Interviewer: What chemical problem does this site pose?

Designer: The target, a bacterial DUF4162 domain-containing protein, mixes acidic side chains, a lysine, exposed backbone and small hydrophobic patches. An antibody Fv has to repay the cost of stripping water from the polar groups while fitting the nonpolar ones.

Interviewer: Here is the target: MEEASQLCDRVAIIDKGKILMEGEPKKLVADNIGTEVVEIRLEDENQDAILEQLNEFNFTYERAGDTLYLFSNNGKELLHSIVDVKHTQLLHRPATMEDLFLKLTGRGLRE

And the starting Fv: VH: EVQLQESGPGLVKPGGSLSLSCAASGFTFSLYQMSWVRQTPERGLEWVAYINDYRGRTYAPSTVKGRFTVSRDNAKNTLYLQMNSLTSEDTAVYYCAAIGFSLGNSLAYWGQGTLVTVSS VL: DIQMTQSPASLSASVGDRVTITCRASENINKNLAWYQQKPGKSPKLLVYNADNLEEGVPSRFSGSGSGTDFSLTISSLQPEDFATYYCQHNFKAPWTFGSGTKLEIK

A model of the two together, with the target as the first chain:
């Protein structure tokens, strides 16, 4: 995902020489992964327990390294459900094109 | 054009089992969370199963939990519902539906529905 | 479980009338509410999401409102194609329950 494409109305997500998606950045993100991300890194690294605890909520997710990324339009409710779980990192933030790339490919953007 | 198409109608005896399928096209199926919803004139619409987009995380309400299992095959763009230990209370039209993230997690796309009859 | 109480169960109205259908949640669901229209023999169709956002292609005579526990769907000037059954549904916490429906009929 290129920084320069954010100065235009449209961007393209390209992986391995092929266009995976194109359109307005915020709309692409919202349509495919929602508007919010909750990132969590657990002391015991048991990501599956978090997914089970959140079973009643509507979200999707991706794993990258030791971090679990939760994609939702209702990140505050997810956060409230898991805030008391022992963690080394917990972050609630807006979703970005980098998050969409992670979801589509299973890996982060290259530096 | 988005299309969701459930398998044809089914007739099964009480205590029996039935598997439904839903073929999807016109959208990137692997990115969509999916649901099954059933309908009768008496009870209206009832959500009966949810499955995440690719990791197989699922949820079902207590009315069908343990009896209904939802699954998906993203390579075949197909959603499944396995229904076991059926009773006459399970007679309904069953819809497959796709959840729209940008639409407040509402059921954005619906199939045409398929009738499941549980009768002696 | 969150209960959705929809009223009225049925409503008779004439073309051109203004009608309002209500939906009440048993607990605060913020704006996590959708409205669906279903015509006889057809599957439901999404009309309104997040309580007050119209789905693309839905006529502007439809409007949703509400937050918390009390929600409504209003049709400002009823057209012949609007005679259908309307359902609300919350999508806050599973199970994601529907209201019992409101059947809108020609007077």
């Amino acid at each position: 995902m290129e920084e320069a494409s954010q100065l235009c109305d449209r961007v393209a997500i390209i992986d391995k020489g092929k266009i995976l998606m194109e359109g307005e950045p915020k709309k692409l993100v919202a349509d495919n992964i929602g508007t919010e991300v909750v990132e969590i890194r657990l002391e015991d690294e048991n990501q599956d327990a978090i997914l089970e605890q959140l079973n009643e909520f509507n979200f999707t997710y991706e794993r990258a390294g030791d971090t679990l990324y939760l994609f939702s339009n209702n990140g505050k409710e997810l956060l409230h459900s898991i805030v008391d779980v022992k963690h080394t990192q917990l972050l609630h933030r807006p979703a970005t094109m980098e998050d969409l790339f992670l979801k589509l490919t299973g890996r982060g953007l290259r530096e | 054009e988005v299309q969701l198409q459930e398998s044809g109608p089914g007739l099964v005896k009480p205590g029996g089992s039935l598997s439904l399928s839903c073929a999807a096209s016109g959208f990137t199926f692997s990115l969509y969370q999916m649901s099954w919803v059933r309908q009768t004139p008496e009870r209206g619409l009832e959500w009966v199963a949810y499955i995440n987009d690719y990791r197989g995380r699922t949820y079902a309400p207590s009315t069908v939990k343990g009896r209904f299992t939802v699954s998906r095959d993203n390579a075949k763009n197909t959603l499944y519902l396995q229904m076991n230990s059926l009773t006459s209370e399970d007679t309904a039209v069953y819809y497959c539906a796709a959840i729209g993230f940008s639409l407040g997690n509402s059921l954005a796309y619906w199939g045409q529905g398929t009738l499941v009859t549980v009768s002696s | 479980d969150i209960q959705m109480t929809q009223s009225p169960a049925s409503l008779s109205a004439s073309v051109g009338d203004r009608v309002t259908i209500t939906c009440r949640a048993s607990e605060n669901i913020n704006k996590n509410l959708a409205w669906y229209q279903q015509k006889p023999g057809k599957s439901p169709k999404l009309l309104v999401y997040n309580a007050d956002n119209l789905e693309e292609g839905v006529p502007s005579r439809f409007s949703g409102s509400g937050s918390g526990t009390d929600f409504s769907l209003t049709i400002s000037s009823l057209q012949p194609e609007d005679f259908a059954t309307y359902y609300c549904q919350h999508n806050f916490k599973a199970p994601w329950t529907f209201g019992s429906g409101t059947k809108l009929e020609i007077k």

How should I read your answers?

Designer: Every structure and binding outcome is a computer prediction, not a measurement. HC and LC mark the binder's heavy and light chains, each numbered sequentially, and residues without those labels are the target's. Each mutant is built on and compared with the reference, the best design so far.

Interviewer: Would HC serine 102 to glycine, with LC asparagine 30 to aspartate, compromise the hold on the target?

Designer: Unlikely; the hold is predicted to tighten, and this becomes the reference. HC Ser102 hydrogen-bonds to Asp31, whereas glycine only grazes Ala30 and Asp31. LC position 30 loses a faint contact with Glu77, and HC Phe101 gains packing on Phe59. Glycine may let the loop settle, but neither mutation can be credited alone.

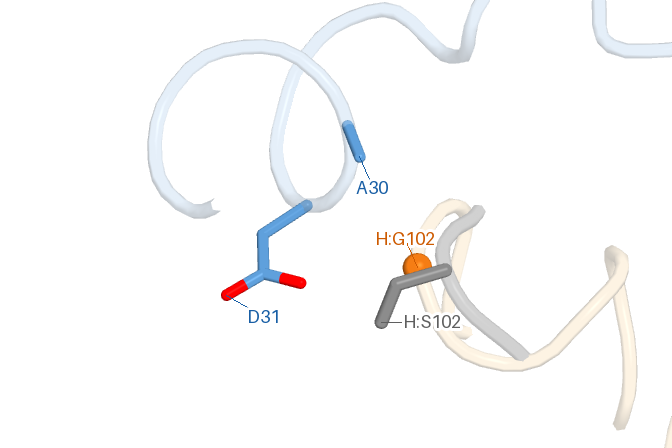
HC serine 102 to glycine beside Ala30 and Asp31, with the old side chain gray, the new one orange and target residues blue. Here and below, any dashes link polar atoms that lie close in one sampled model; the text follows the consensus of the predictions, so the two can differ.

Interviewer: Judge HC threonine 58 to tyrosine with LC lysine 93 to tyrosine: does binding drop?

Designer: Yes, predicted binding drops sharply, so the reference stays. HC Thr58 only brushes Asn55, while LC Lys93 lies against Glu56 and Phe57. The mutant has no reliable bound arrangement, so contacts cannot show which tyrosine is responsible.

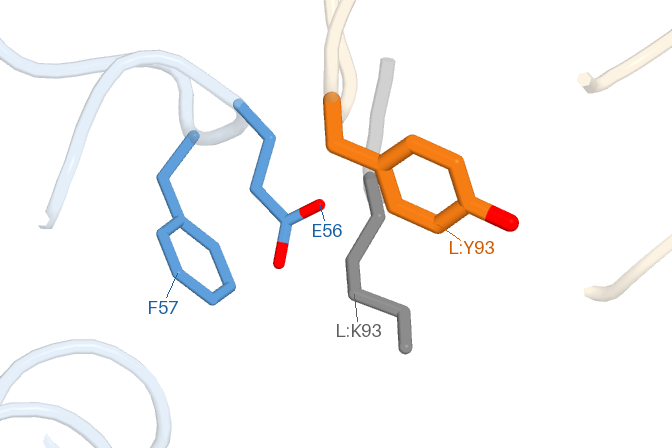
LC lysine 93 to tyrosine, with Glu56 and Phe57.

Interviewer: Suppose we introduce HC tyrosine 54 to arginine. What happens to binding?

Designer: It increases in the model, and the arginine is carried forward. The tyrosine merely skims Tyr61, Glu62 and Lys103. Arginine packs against Tyr61 and forms a salt bridge with Glu62, which plausibly outweighs its closeness to the positive Lys103.

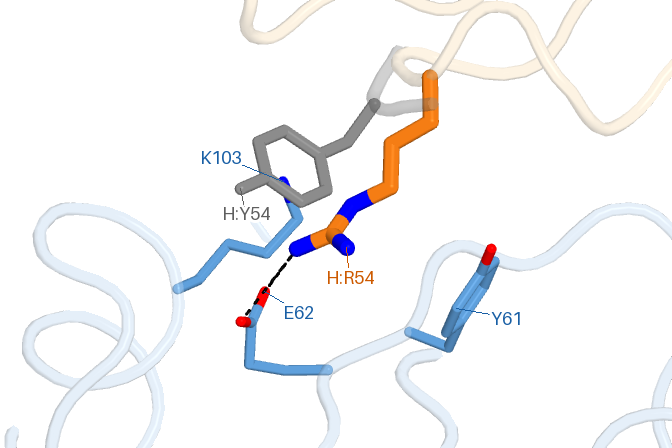
HC tyrosine 54 to arginine, with Tyr61, Glu62 and Lys103.

Interviewer: Say whether HC phenylalanine 101 to leucine raises binding.

Designer: It doesn't; it lowers predicted binding and is set aside. From the third HC binding loop, the ring reaches Ile33, Gly34, Thr60, Ser72 and Asn73. Leucine keeps the backbone hydrogen bond to Asn73 but packs only against Ile33 and Gly34, so its shape may suit this patch less well.

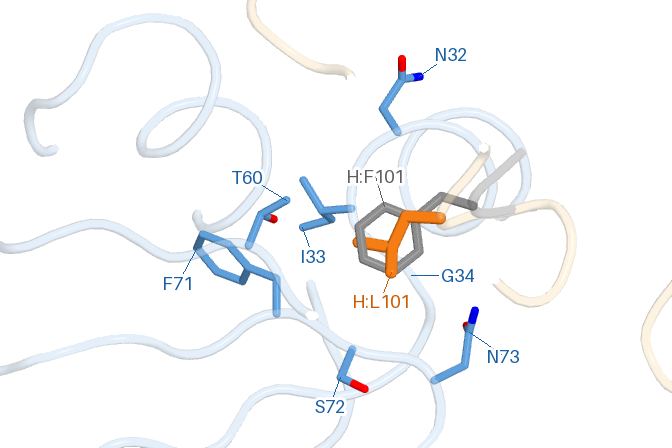
HC phenylalanine 101 to leucine, among residues including Ile33, Gly34, Thr60 and Asn73.

Interviewer: Would HC glycine 102 to alanine, with LC asparagine 32 to glycine, loosen the hold?

Designer: Yes, a severe loss is expected, and neither is kept. Alanine gains contact with Asp31, but LC position 32 gives up its hydrogen bond to Asn74. The bond from HC Gln33 to Asn58 also goes, as does LC Phe92's packing on Glu77. Those losses or a less flexible HC loop could be responsible.

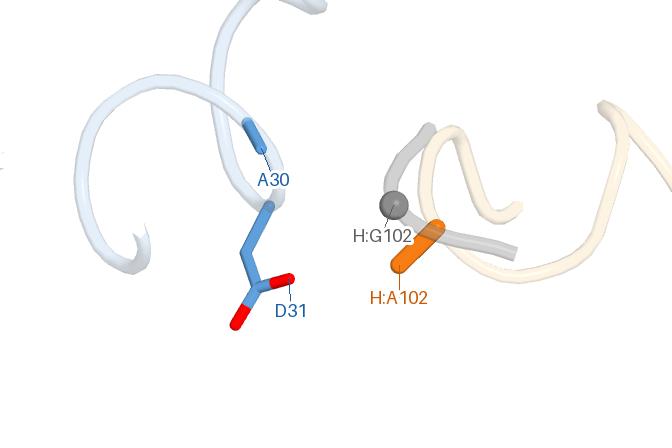
HC glycine 102 to alanine, with Ala30 and Asp31.

Interviewer: Judge HC leucine 31 to isoleucine with HC arginine 54 to isoleucine: does binding fall?

Designer: Yes, computed binding falls, and the reference stands. HC Ile31 keeps the contact with Leu104 and adds Met21 and Asn32, but HC Ile54 makes no lasting contact. Losing the Glu62 salt bridge and Tyr61 packing probably costs more than the new contacts return.

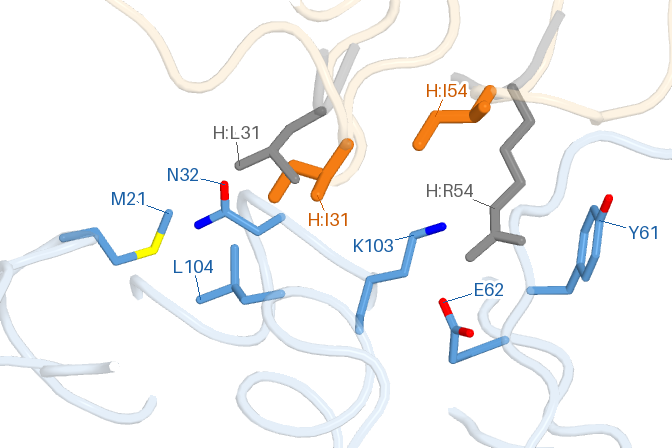
HC leucine 31 and arginine 54, each to isoleucine, with Met21, Asn32, Tyr61, Glu62, Lys103 and Leu104.

Interviewer: If we change HC glutamine 33 to glycine, what happens?

Designer: Predicted binding decreases, so glutamine stays. From the first HC loop it hydrogen-bonds to Asn58 and rests against Thr60, and glycine reaches neither. HC Tyr50 picks up Asn58, apparently without making up the difference.

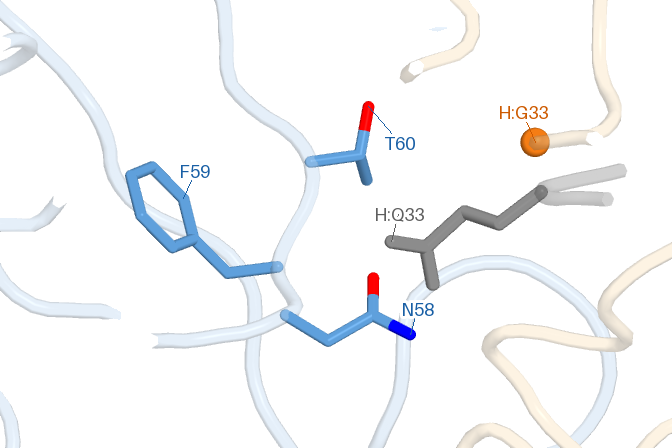
HC glutamine 33 to glycine, with Asn58, Phe59 and Thr60.

Interviewer: Say whether LC lysine 93 to aspartate raises binding.

Designer: It doesn't; modelled binding is far weaker, and lysine is retained. Its packing on Glu56 and Phe57 gives way to a complex too uncertain to interpret. A short, negative side chain near Glu56 could both repel the target and lose the contact made by lysine's long stem.

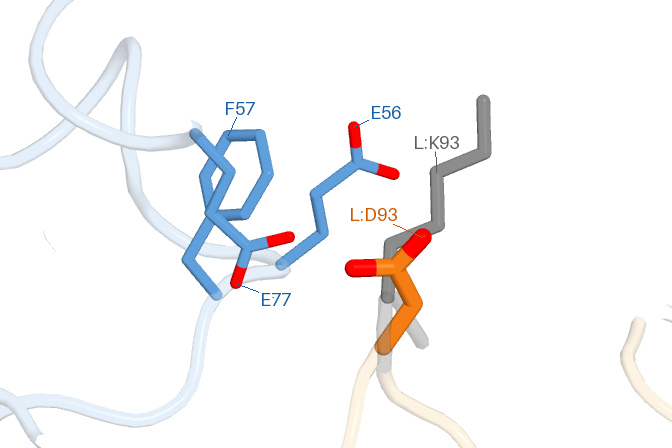
LC lysine 93 to aspartate, with Glu56, Phe57 and Glu77.

Interviewer: Would HC arginine 54 to glutamate compromise the hold?

Designer: Yes, it is predicted to, so arginine remains. Glutamate loses both Tyr61 and Glu62 and finds no stable partner. Taken with tyrosine and isoleucine, this suggests that the position rewards a positive charge able to reach Glu62.

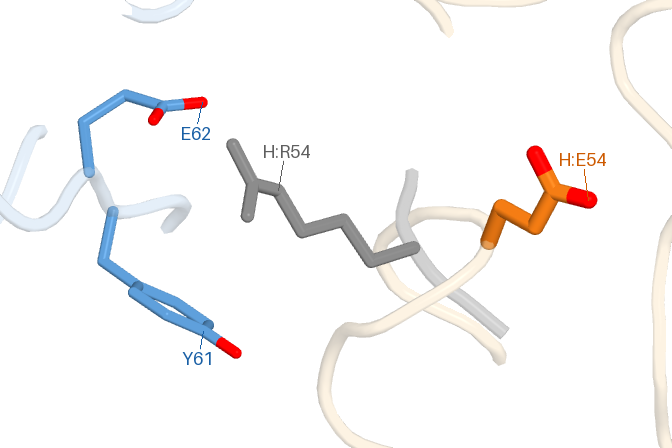
HC arginine 54 to glutamate, with Tyr61 and Glu62.

Interviewer: Judge HC asparagine 52 to histidine with LC lysine 93 to asparagine: does binding drop?

Designer: Yes, steeply in the prediction, and both are discarded. In the reference, HC Asn52 bonds to Phe59's backbone and LC Lys93 meets Glu56 and Phe57. The mutant cannot be placed with confidence. That echoes the earlier replacements of this lysine, though histidine may contribute.

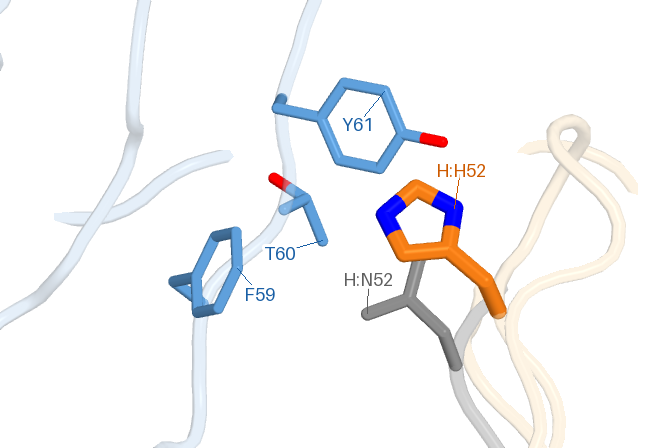
HC asparagine 52 to histidine, with Phe59, Thr60 and Tyr61.

Interviewer: Suppose we introduce HC tyrosine 59 to leucine and HC phenylalanine 101 to arginine. What happens?

Designer: Expected binding decreases greatly, leaving the reference unchanged. HC Leu59 keeps Asn55 but loses Glu56. HC Arg101 retains the backbone bond to Asn73, yet leaves the patch around Ile33 for Asp31. A charged group probably suits that patch poorly, although the two effects cannot be separated.

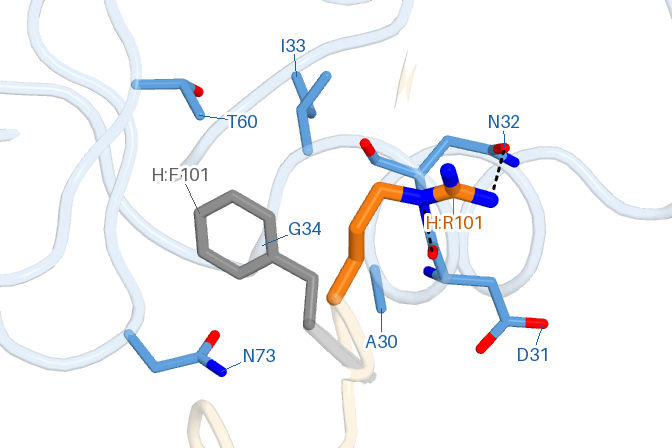
HC phenylalanine 101 to arginine, among residues including Asp31, Ile33, Gly34 and Asn73.

Interviewer: Does HC aspartate 53 to glycine raise binding?

Designer: It doesn't; predicted binding is much lower, so aspartate stays. It packs against Thr60 and forms a salt bridge with Lys103, whereas the glycine mutant yields no trustworthy complex. The charge pair may anchor the second HC loop, which glycine could also make too mobile.

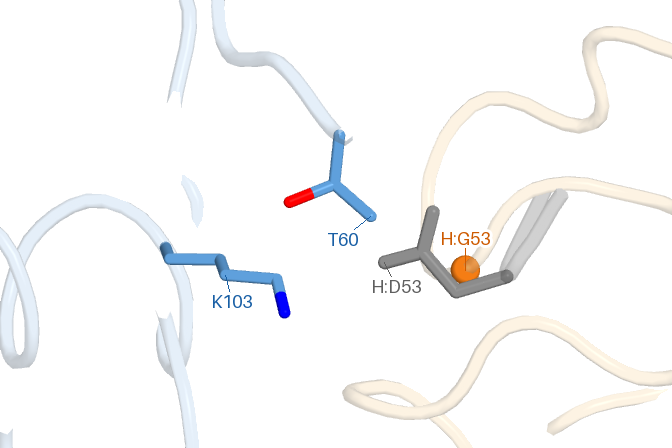
HC aspartate 53 to glycine, with Thr60 and Lys103.

Interviewer: Would HC phenylalanine 101 to isoleucine, with LC alanine 94 to lysine, weaken the hold?

Designer: Unlikely; the modelled hold tightens, and both enter the reference. Isoleucine keeps Ile33 and the backbone bond to Asn73 but covers less than the ring. LC Lys94 preserves alanine's packing and backbone bond with Glu56, and adds hydrogen bonds to the backbones of Asn55 and Phe57. Those may drive the gain, but no mutant isolates the lysine.

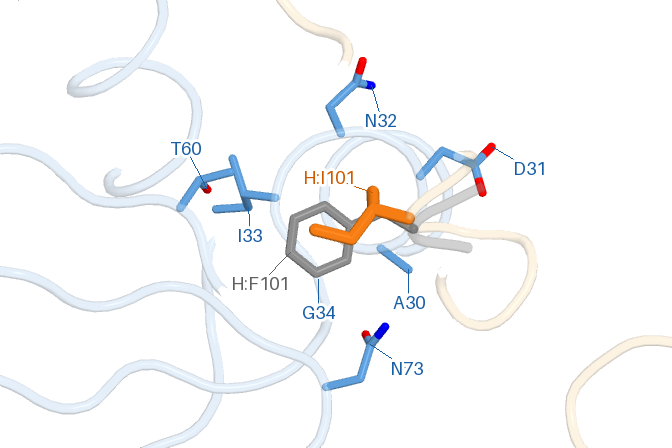
HC phenylalanine 101 to isoleucine, among residues including Asn32, Ile33, Gly34 and Asn73.

Interviewer: Judge HC asparagine 52 to aspartate: does binding drop?

Designer: No, it is predicted to climb, making this the reference. Aspartate gives up the bond to Phe59's backbone and only grazes Thr60 and Tyr61, so its own contacts don't explain the gain. Nearby, HC Arg54 gains a bond to Leu104's backbone, and HC Arg55 engages Tyr61 and Glu62. Perhaps the negative charge helps position these arginines.

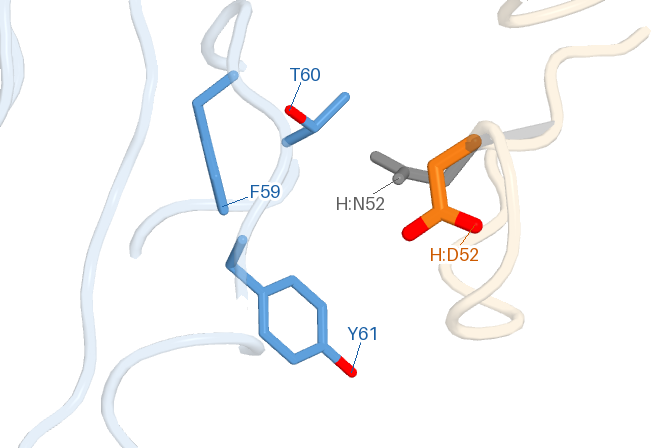
HC asparagine 52 to aspartate, with Phe59, Thr60 and Tyr61.

Interviewer: What happens if we introduce HC glutamine 33 to aspartate?

Designer: Computed binding decreases, and glutamine is kept. Packing on Thr60 dwindles to a light touch, and other contacts disappear, including HC Leu31 with Leu104. As with glycine, the replacement may simply be too short.

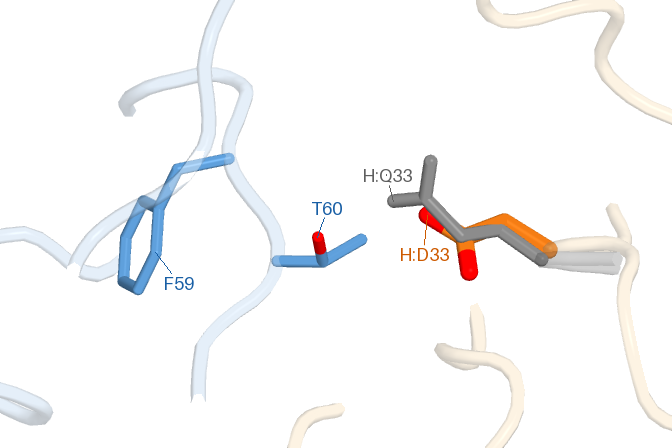
HC glutamine 33 to aspartate, with Phe59 and Thr60.

Interviewer: Say whether HC arginine 55 to glycine raises binding.

Designer: It doesn't; predicted binding is about flat, and the reference stands. Glycine loses the packing and backbone bond with Tyr61 and the salt bridge to Glu62, so the contacts don't explain this tolerance. Possibly HC Arg54 already satisfies Glu62.

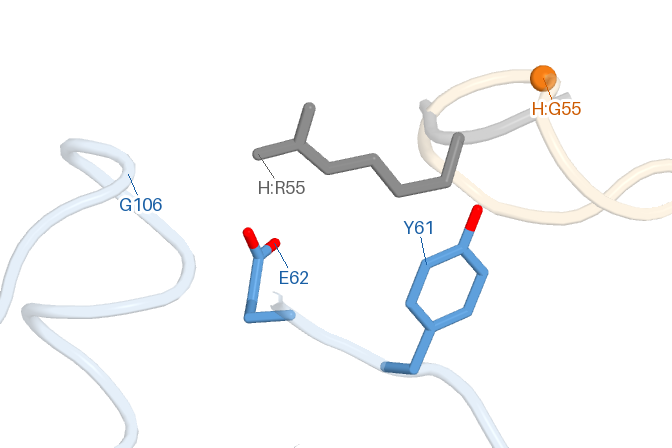
HC arginine 55 to glycine, with Tyr61, Glu62 and Gly106.

Interviewer: Which design comes out best overall?

Designer: The one carrying HC Asp52, HC Arg54, HC Ile101, HC Gly102, LC Asp30 and LC Lys94. It is predicted to bind far better than the start, with a confidently modelled interface.

Its sequence is: VH: EVQLQESGPGLVKPGGSLSLSCAASGFTFSLYQMSWVRQTPERGLEWVAYIDDRRGRTYAPSTVKGRFTVSRDNAKNTLYLQMNSLTSEDTAVYYCAAIGIGLGNSLAYWGQGTLVTVSS VL: DIQMTQSPASLSASVGDRVTITCRASENIDKNLAWYQQKPGKSPKLLVYNADNLEEGVPSRFSGSGSGTDFSLTISSLQPEDFATYYCQHNFKKPWTFGSGTKLEIK

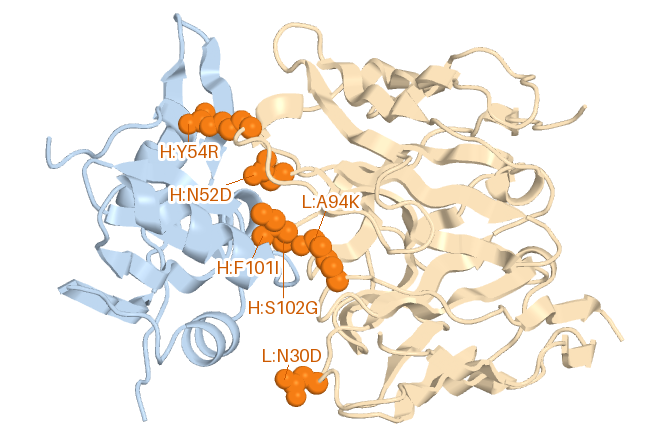
The whole final complex, with the target pale blue, the binder pale orange and side chains that differ from the start as orange spheres.

Interviewer: So what does this target want from a binder?

Designer: The predictions favor charges matched to their local partners: aspartate at HC 53 for Lys103, arginine at HC 54 for Glu62, and lysine at LC 93 beside Glu56. They also favor glutamine's reach at HC 33 and aspartate at HC 52, which seems to act indirectly.

HC 101 appears to want a hydrophobic side chain against Ile33, though leucine fares worse than phenylalanine. Isoleucine there is supported only together with LC Lys94, which bonds to exposed target backbone. Likewise, HC Gly102 and LC Asp30 are supported only as a pair.

The predictions argue against replacing LC Lys93, stripping away HC Asp53, shortening HC Gln33 or reversing the charge at HC 54. HC Arg55 can give up its salt bridge at little predicted cost, so a contact in a model does not always carry the interface.